# Reading a nanobody interface with a response regulator

The target is a response regulator: MAEILVLDDVLDAVILVKKILTKQGHTVHTFTEEEQAIGFAGKNHIDLAILDIKLKKMSGIQVLEQLKKLNSTIKVIMLTGYPTIETAREAIELGAGEYCVKPIDKKELEAKVAEVLAR

The starting nanobody, numbered sequentially rather than by an antibody scheme: EVQLVESGGGLVQPGGSLTLSCAASGFPLRYLVAAWYRQAPGKKRELVAYINSIGKTDYMKSVKGRFTISRDNAKNSVYLQMNSLRAEDTAVYYCAAGLRRDDPVYWGQGTLVTVSS

The predicted pose of the binder on its target:
Amino acid sequence: MAEILVLDDVLDAVILVKKILTKQGHTVHTFTEEEQAIGFAGKNHIDLAILDIKLKKMSGIQVLEQLKKLNSTIKVIMLTGYPTIETAREAIELGAGEYCVKPIDKKELEAKVAEVLAR
Amino acid sequence: EVQLVESGGGLVQPGGSLTLSCAASGFPLRYLVAAWYRQAPGKKRELVAYINSIGKTDYMKSVKGRFTISRDNAKNSVYLQMNSLRAEDTAVYYCAAGLRRDDPVYWGQGTLVTVSS
């Protein structure tokens, strides 16, 4: 059971991820706006953040960096529809625990979350 | 740069076994999906076996139950165990990797498997 933050500028994406992970017993906080997600993480305990890379105001890579500055123990999974080796390498160097590609099926998402949380 | 190098091909009798290896460098394979493809003379390259980053596998029908794809992230390597080999398995086998199943970006040079009496 974990406190999970989900940030994606597509509403249907955060709703789906929330549905899947809440069914597994996690508490899931969803955001479509970068500043709101970062603000929440600054005031609340978060075990895991799931971040889209392509967002409206700042990239998910920039959000990752800011979350790690707030609390270096926050685990991060990047979940993107625009994968490149360059962004994967950058995310990993900045401390992301996993780099996942959309579309992701339910079982793959569940397995990645469980594995990252168990570290 | 990501590089893939295959090894383990050779000549084998029908019913025999071979293990193909694929060593990756330039990026940790654990973040990638990997696959083995093969191409027989005069035929199109076809997907043989696939493994995603969490170890979920898929196989073409004609090799299911005979071939096993696996990965060893500590060695940055992918393997194909081929058992009960048949003449129709003769082909050049290619290791492939990428971020998506249907879009391999990196390819090895290939290793020849010949199944013959």

Every structure and outcome here is a computed prediction, and none has been checked by experiment.

## CDR3 and the target's helix and loops

Q: Step 1 makes the CDR3 mutation Y106I. How does it stack up against the starting design?

A: Ahead of it in predicted binding. The binder's Tyr106 rests against target Ile85, whereas the smaller Ile106 only grazes it. Reduced contact does not explain a gain, but the aromatic ring appears dispensable. This variant becomes the template, the best design so far, on which the next mutation is made.

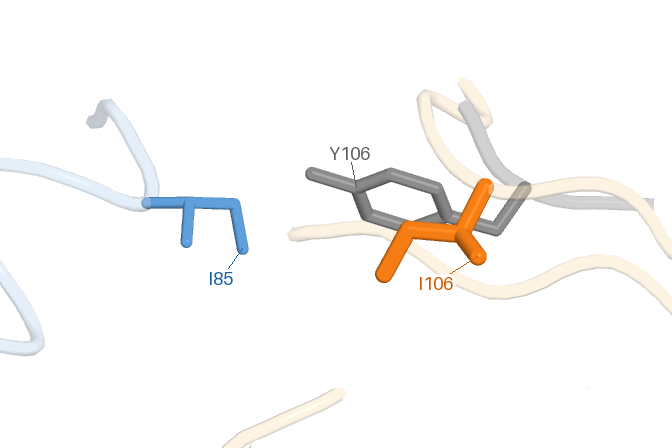
Y106I beside target Ile85, with the old side chain in gray, the new one in orange and the target in blue. Throughout, dashed lines are the polar contacts of just the one model drawn; the text goes by what most predictions agree on, which may be fewer bonds.

Q: Would R100Y, also in CDR3, be a gain or a loss in step 2?

A: A large predicted loss. The binder's Arg100 hydrogen-bonds to the backbone of target Gly81 and Lys102 while lying against Pro83 and Val101. With tyrosine there, the binder cannot be placed reliably on the target. A rigid ring probably cannot reproduce arginine's flexible reach and spread of hydrogen-bond donors. The template keeps Arg100.

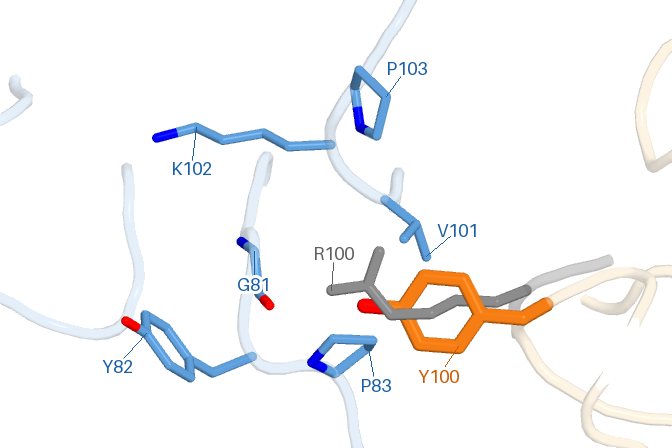
R100Y with target Gly81, Tyr82, Pro83, Val101, Lys102 and Pro103.

## The CDRs along the target's helices

Q: With S53T in CDR2 and I106T in CDR3, does the binder hold on more firmly in step 3?

A: Yes, more firmly, by prediction. The binder's Ser53 hydrogen-bonds to target Glu108 and Lys112; Thr53, which adds a methyl group, keeps the bond to Lys112. Thr106 gives up the light touch on target Ile85. Elsewhere, binder Val2 now meets Ile85, and binder Ile54 reaches target Ala111. The gain may come from this closer nonpolar fit, though neither mutation can be credited alone. Both enter the template.

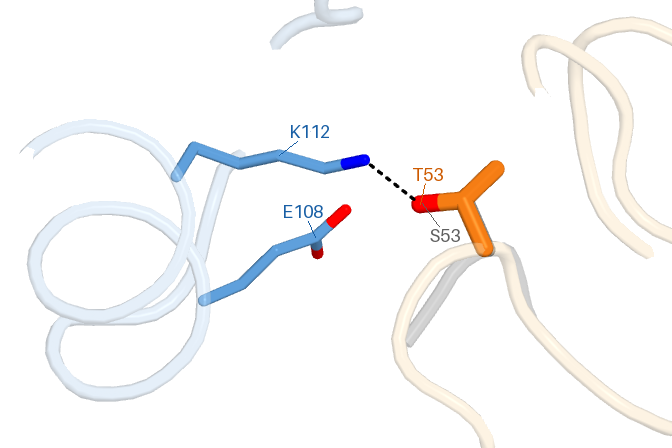
S53T with target Glu108 and Lys112.

Q: Is the step 4 variant, V105N in CDR3, worse at binding than the template?

A: No, they are predicted to be comparable. Binder residue 105 sits against target Ile85 as either nonpolar valine or polar asparagine, so this contact seems undemanding about chemistry. Val105 stays.

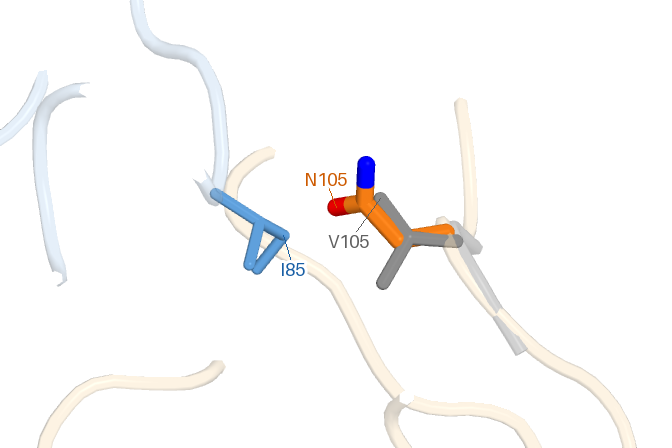
V105N beside target Ile85.

Q: Is F27W, in CDR1, an upgrade in step 5?

A: No, a large predicted downgrade. The binder's Phe27 lies along a target helix, against Ile85, Ala88, Arg89 and Ile92. Trp27 keeps only Ala88 and Arg89. Binder Val2 also leaves Ile85, and the backbone of binder Gly26 loses its hydrogen bond to Arg89. The larger ring probably fits poorly and displaces its neighbors. Phe27 stays.

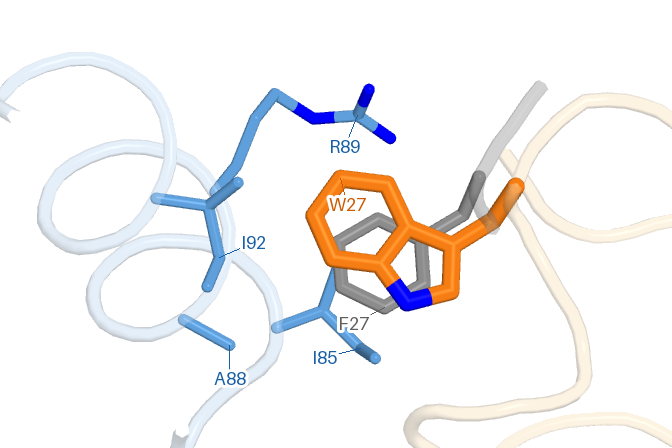
F27W with target Ile85, Ala88, Arg89 and Ile92.

Q: At a best estimate, does T53E in CDR2 strengthen, weaken or preserve binding in step 6?

A: It weakens binding, by this estimate. The binder's Thr53 hydrogen-bonds to target Lys112, whereas Glu53 brings a negative charge close to target Glu108. Binder Ile54 also loses touch with Glu108 and Ala111. A nearby lysine might make glutamate look attractive, but repulsion between the acids appears to prevail. The template retains Thr53.

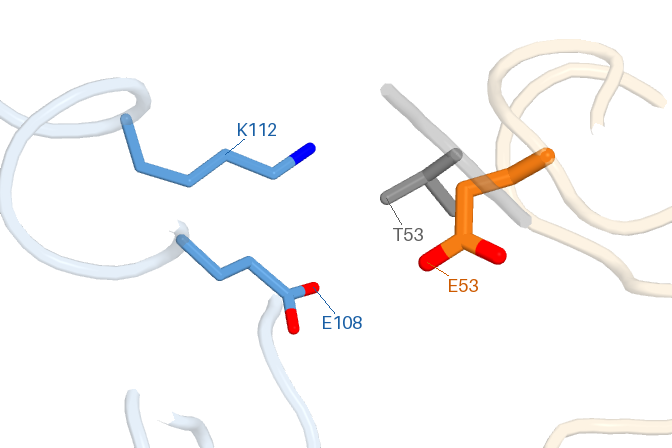
T53E with target Glu108 and Lys112.

Q: How does I54V, next door in CDR2, compare with the template in step 7?

A: Roughly level in predicted binding. The binder's Ile54 leans on target Glu108, Ala111 and Lys112, and the shorter valine loses only Ala111. Glutamate and lysine have nonpolar stems beneath their charged tips, and covering those may be enough. Ile54 remains.

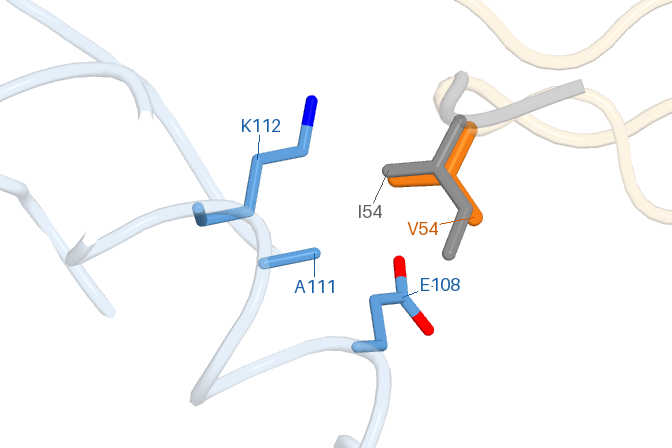
I54V with target Glu108, Ala111 and Lys112.

## In and around CDR1 and CDR2

Q: Would V33P in CDR1, together with K56S in CDR2, be a gain or a loss in step 8?

A: A predicted loss, which the contacts do not explain. Neither binder position engages the target consistently, before or after. Lys56 forms a salt bridge with target Asp105 in the starting design, but not in this template. Proline may disturb the binder's own backbone, though its effect cannot be separated from that of K56S. Neither mutation is kept.

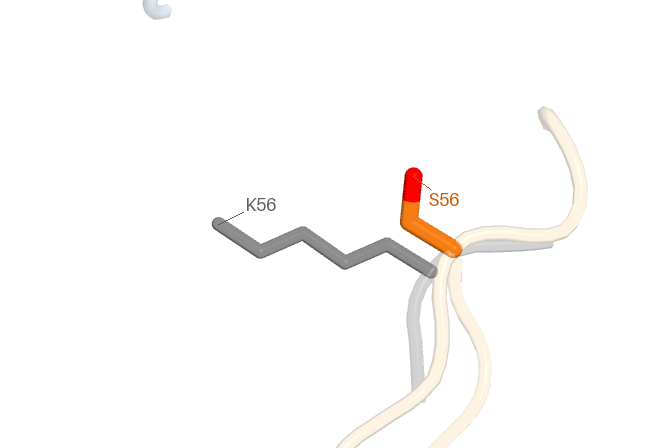
K56S, with no target residue near enough to show.

Q: Given R30E and L32I in CDR1, does the binder grip the target more firmly in step 9?

A: No, far less firmly, by prediction. The binder's Arg30 forms a salt bridge with target Glu98, despite lying near the positive target Arg119. Glu30 finds no lasting partner, and binder Ile54 slips off target Ala111. Binder residue 32 just brushes target Ile85 as either leucine or isoleucine. The broken salt bridge is the likelier cause, although the charge reversal is not tested alone. The template is unchanged.

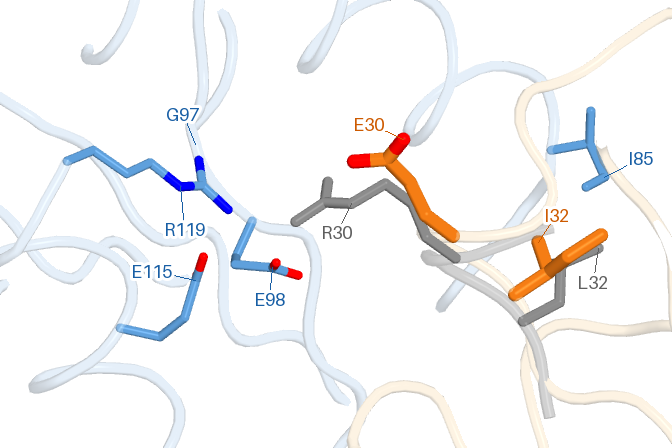
R30E and L32I with target Ile85, Gly97, Glu98, Glu115 and Arg119.

Q: Does G26A in CDR1 bind worse than the template in step 10?

A: No, the two are computed to be comparable. Binder residue 26 hydrogen-bonds to target Arg89 through its backbone, which alanine offers just as glycine does. The added methyl group seems to be tolerated without helping, and Gly26 stays.

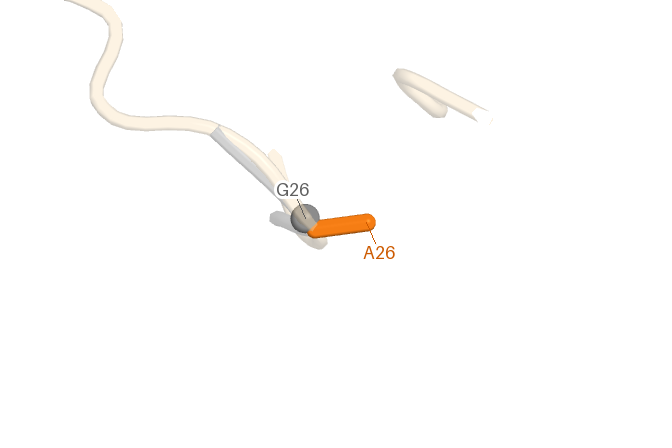
G26A, with no target residue close enough to be drawn.

## CDR3 and CDR2 around target residues 81 to 112

Q: Is R100W in CDR3 an upgrade in step 11?

A: No, a steep downgrade in predicted binding. Like the binder's Arg100, Trp100 lies against target Pro83 and Val101 and hydrogen-bonds to the Lys102 backbone. However, the bond to target Gly81 disappears, as does the contact between binder Ile54 and target Ala111. Together with R100Y, this suggests that aromatic bulk cannot replace arginine's ability to bridge the target's loops. Arg100 stays.

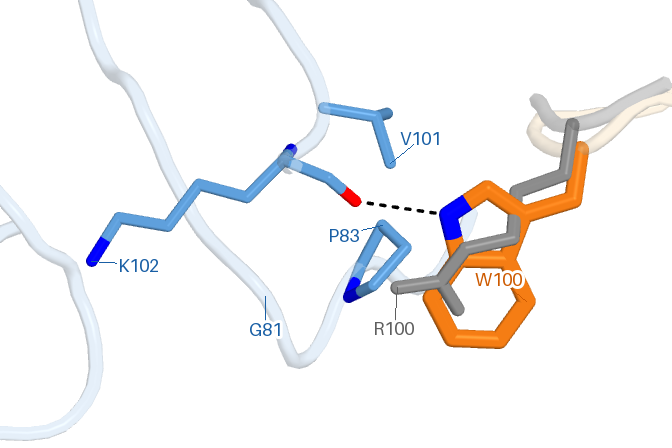
R100W with target Gly81, Pro83, Val101 and Lys102.

Q: Step 12 pairs I54F in CDR2 with V105I in CDR3. Is binding expected to strengthen, weaken or hold?

A: It is expected to weaken. The binder's Phe54 keeps target Glu108 and Lys112 but trades Ala111 for Ile104. Binder Asn52 gains a hydrogen bond to Glu108, while binder Thr53 loses its bond to Lys112. Binder Ile105 meets target Ile85 just as valine does. The rearrangement suggests that the ring crowds CDR2, but either mutation could contribute. Neither is carried forward.

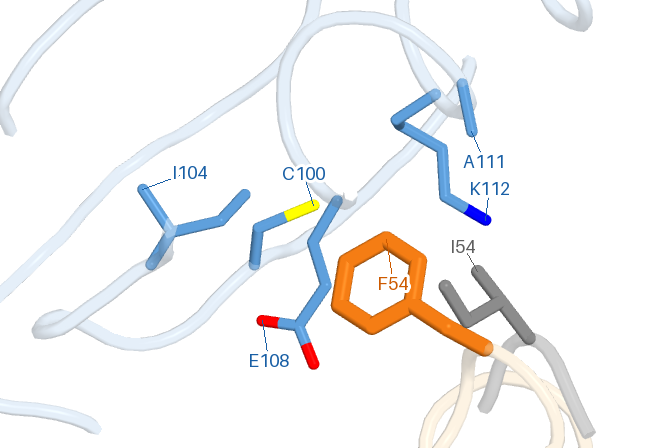
I54F with target Cys100, Ile104, Glu108, Ala111 and Lys112.

Q: How does N52S in CDR2 stack up against the template in step 13?

A: About level, by prediction. Neither the template's Asn52 nor the new serine makes a persistent contact with the target, so exchanging these small polar residues plausibly changes little. Asn52 remains.

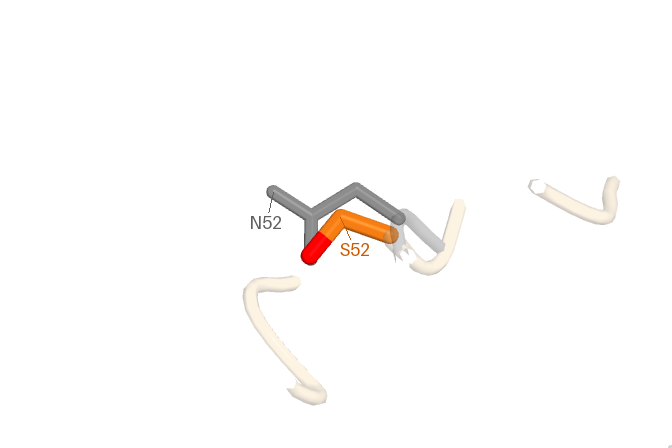
N52S, with no target residue within drawing distance.

Q: Would L99F in CDR3 be a gain or a loss in step 14?

A: A predicted gain. The binder's Leu99 nestles among target Pro83, Thr84, Ile85 and Tyr99. Phe99 keeps all of these and also reaches target Ala88 and Val101. The broader ring appears to fill this largely nonpolar patch between loop, helix and strand more completely. L99F joins the template.

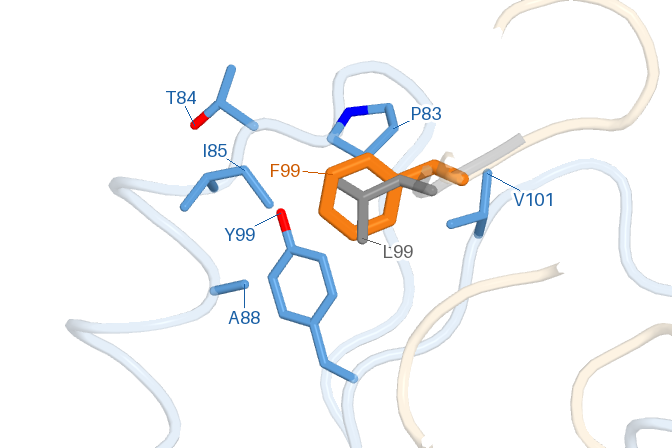
L99F with target Pro83, Thr84, Ile85, Ala88, Tyr99 and Val101.

## The surface around target Ile85 and Ala88

Q: With F27H in CDR1, does the binder hold the target more firmly in step 15?

A: No, its predicted hold is much weaker. The binder's His27 still touches target Ile85 and Ala88 but loses Phe27's contacts with Arg89 and Ile92. A new contact between binder Tyr31 and target Glu98 does not make up the difference. Histidine is smaller and more polar, and tryptophan is larger, so this helix seems to suit both the size and the nonpolar character of phenylalanine. Phe27 stays.

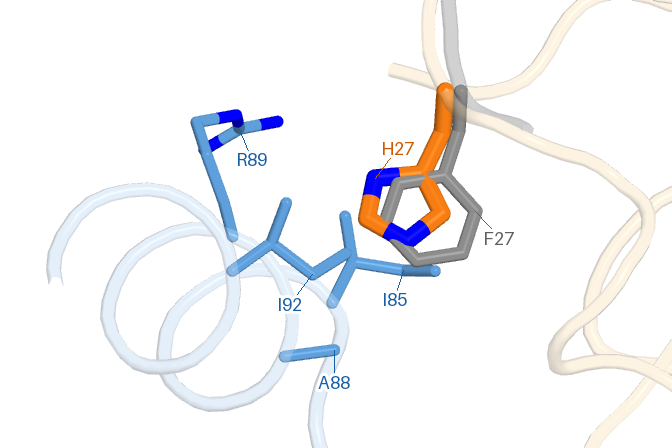
F27H with target Ile85, Ala88, Arg89 and Ile92.

Q: Is I54Y in CDR2, combined with F99Q in CDR3, an upgrade in step 16?

A: No, a large predicted downgrade. In the template, binder Ile54 rests on target Glu108, Ala111 and Lys112, and binder Phe99 covers the patch around target Ile85 and Tyr99. The variant has no dependable modelled arrangement, so its contacts cannot be read. Polar glutamine may suit that patch poorly, and tyrosine may crowd CDR2, but their effects cannot be separated. Neither is kept.

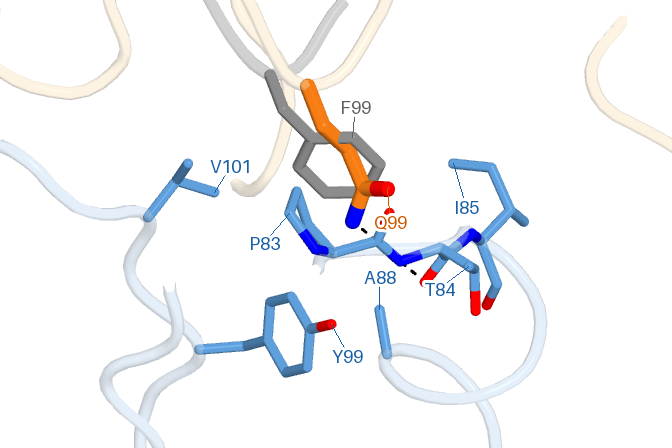
F99Q with target Pro83, Thr84, Ile85, Ala88, Tyr99 and Val101.

## The whole interface

The best design overall is the template from step 14, which differs from the start by S53T, L99F and Y106T. Its predicted binding is far better than that of the start, and its interface is modelled with confidence.

Its sequence is: EVQLVESGGGLVQPGGSLTLSCAASGFPLRYLVAAWYRQAPGKKRELVAYINTIGKTDYMKSVKGRFTISRDNAKNSVYLQMNSLRAEDTAVYYCAAGFRRDDPVTWGQGTLVTVSS

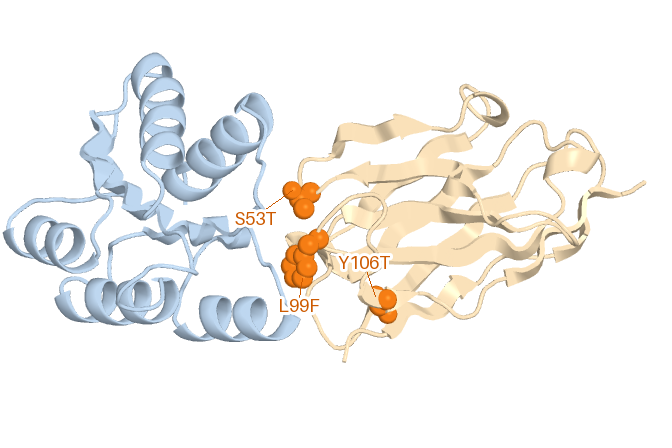
The final complex, with the target in pale blue, the binder in pale orange and the side chains changed by S53T, L99F and Y106T as orange spheres.

The predictions favor phenylalanine at binder positions 27 and 99, covering the nonpolar surface around target Ile85 and Ala88. They also favor binder Arg100, which bonds to the backbone of target Gly81 and Lys102, and probably binder Arg30 opposite target Glu98. In CDR2, they favor a small hydroxyl-bearing residue at 53, where threonine bonds to target Glu108 and Lys112 in the final model, beside isoleucine or valine at 54. Binder positions 26, 52 and 105 tolerate the modest single mutations tried, and 106 needs no large side chain.

The predictions argue against tryptophan or histidine at binder position 27, tyrosine or tryptophan at 100, and a negative charge at 53. On the less certain evidence of paired mutations, they also discourage glutamate at 30, an aromatic ring at 54, glutamine at 99, and V33P combined with K56S.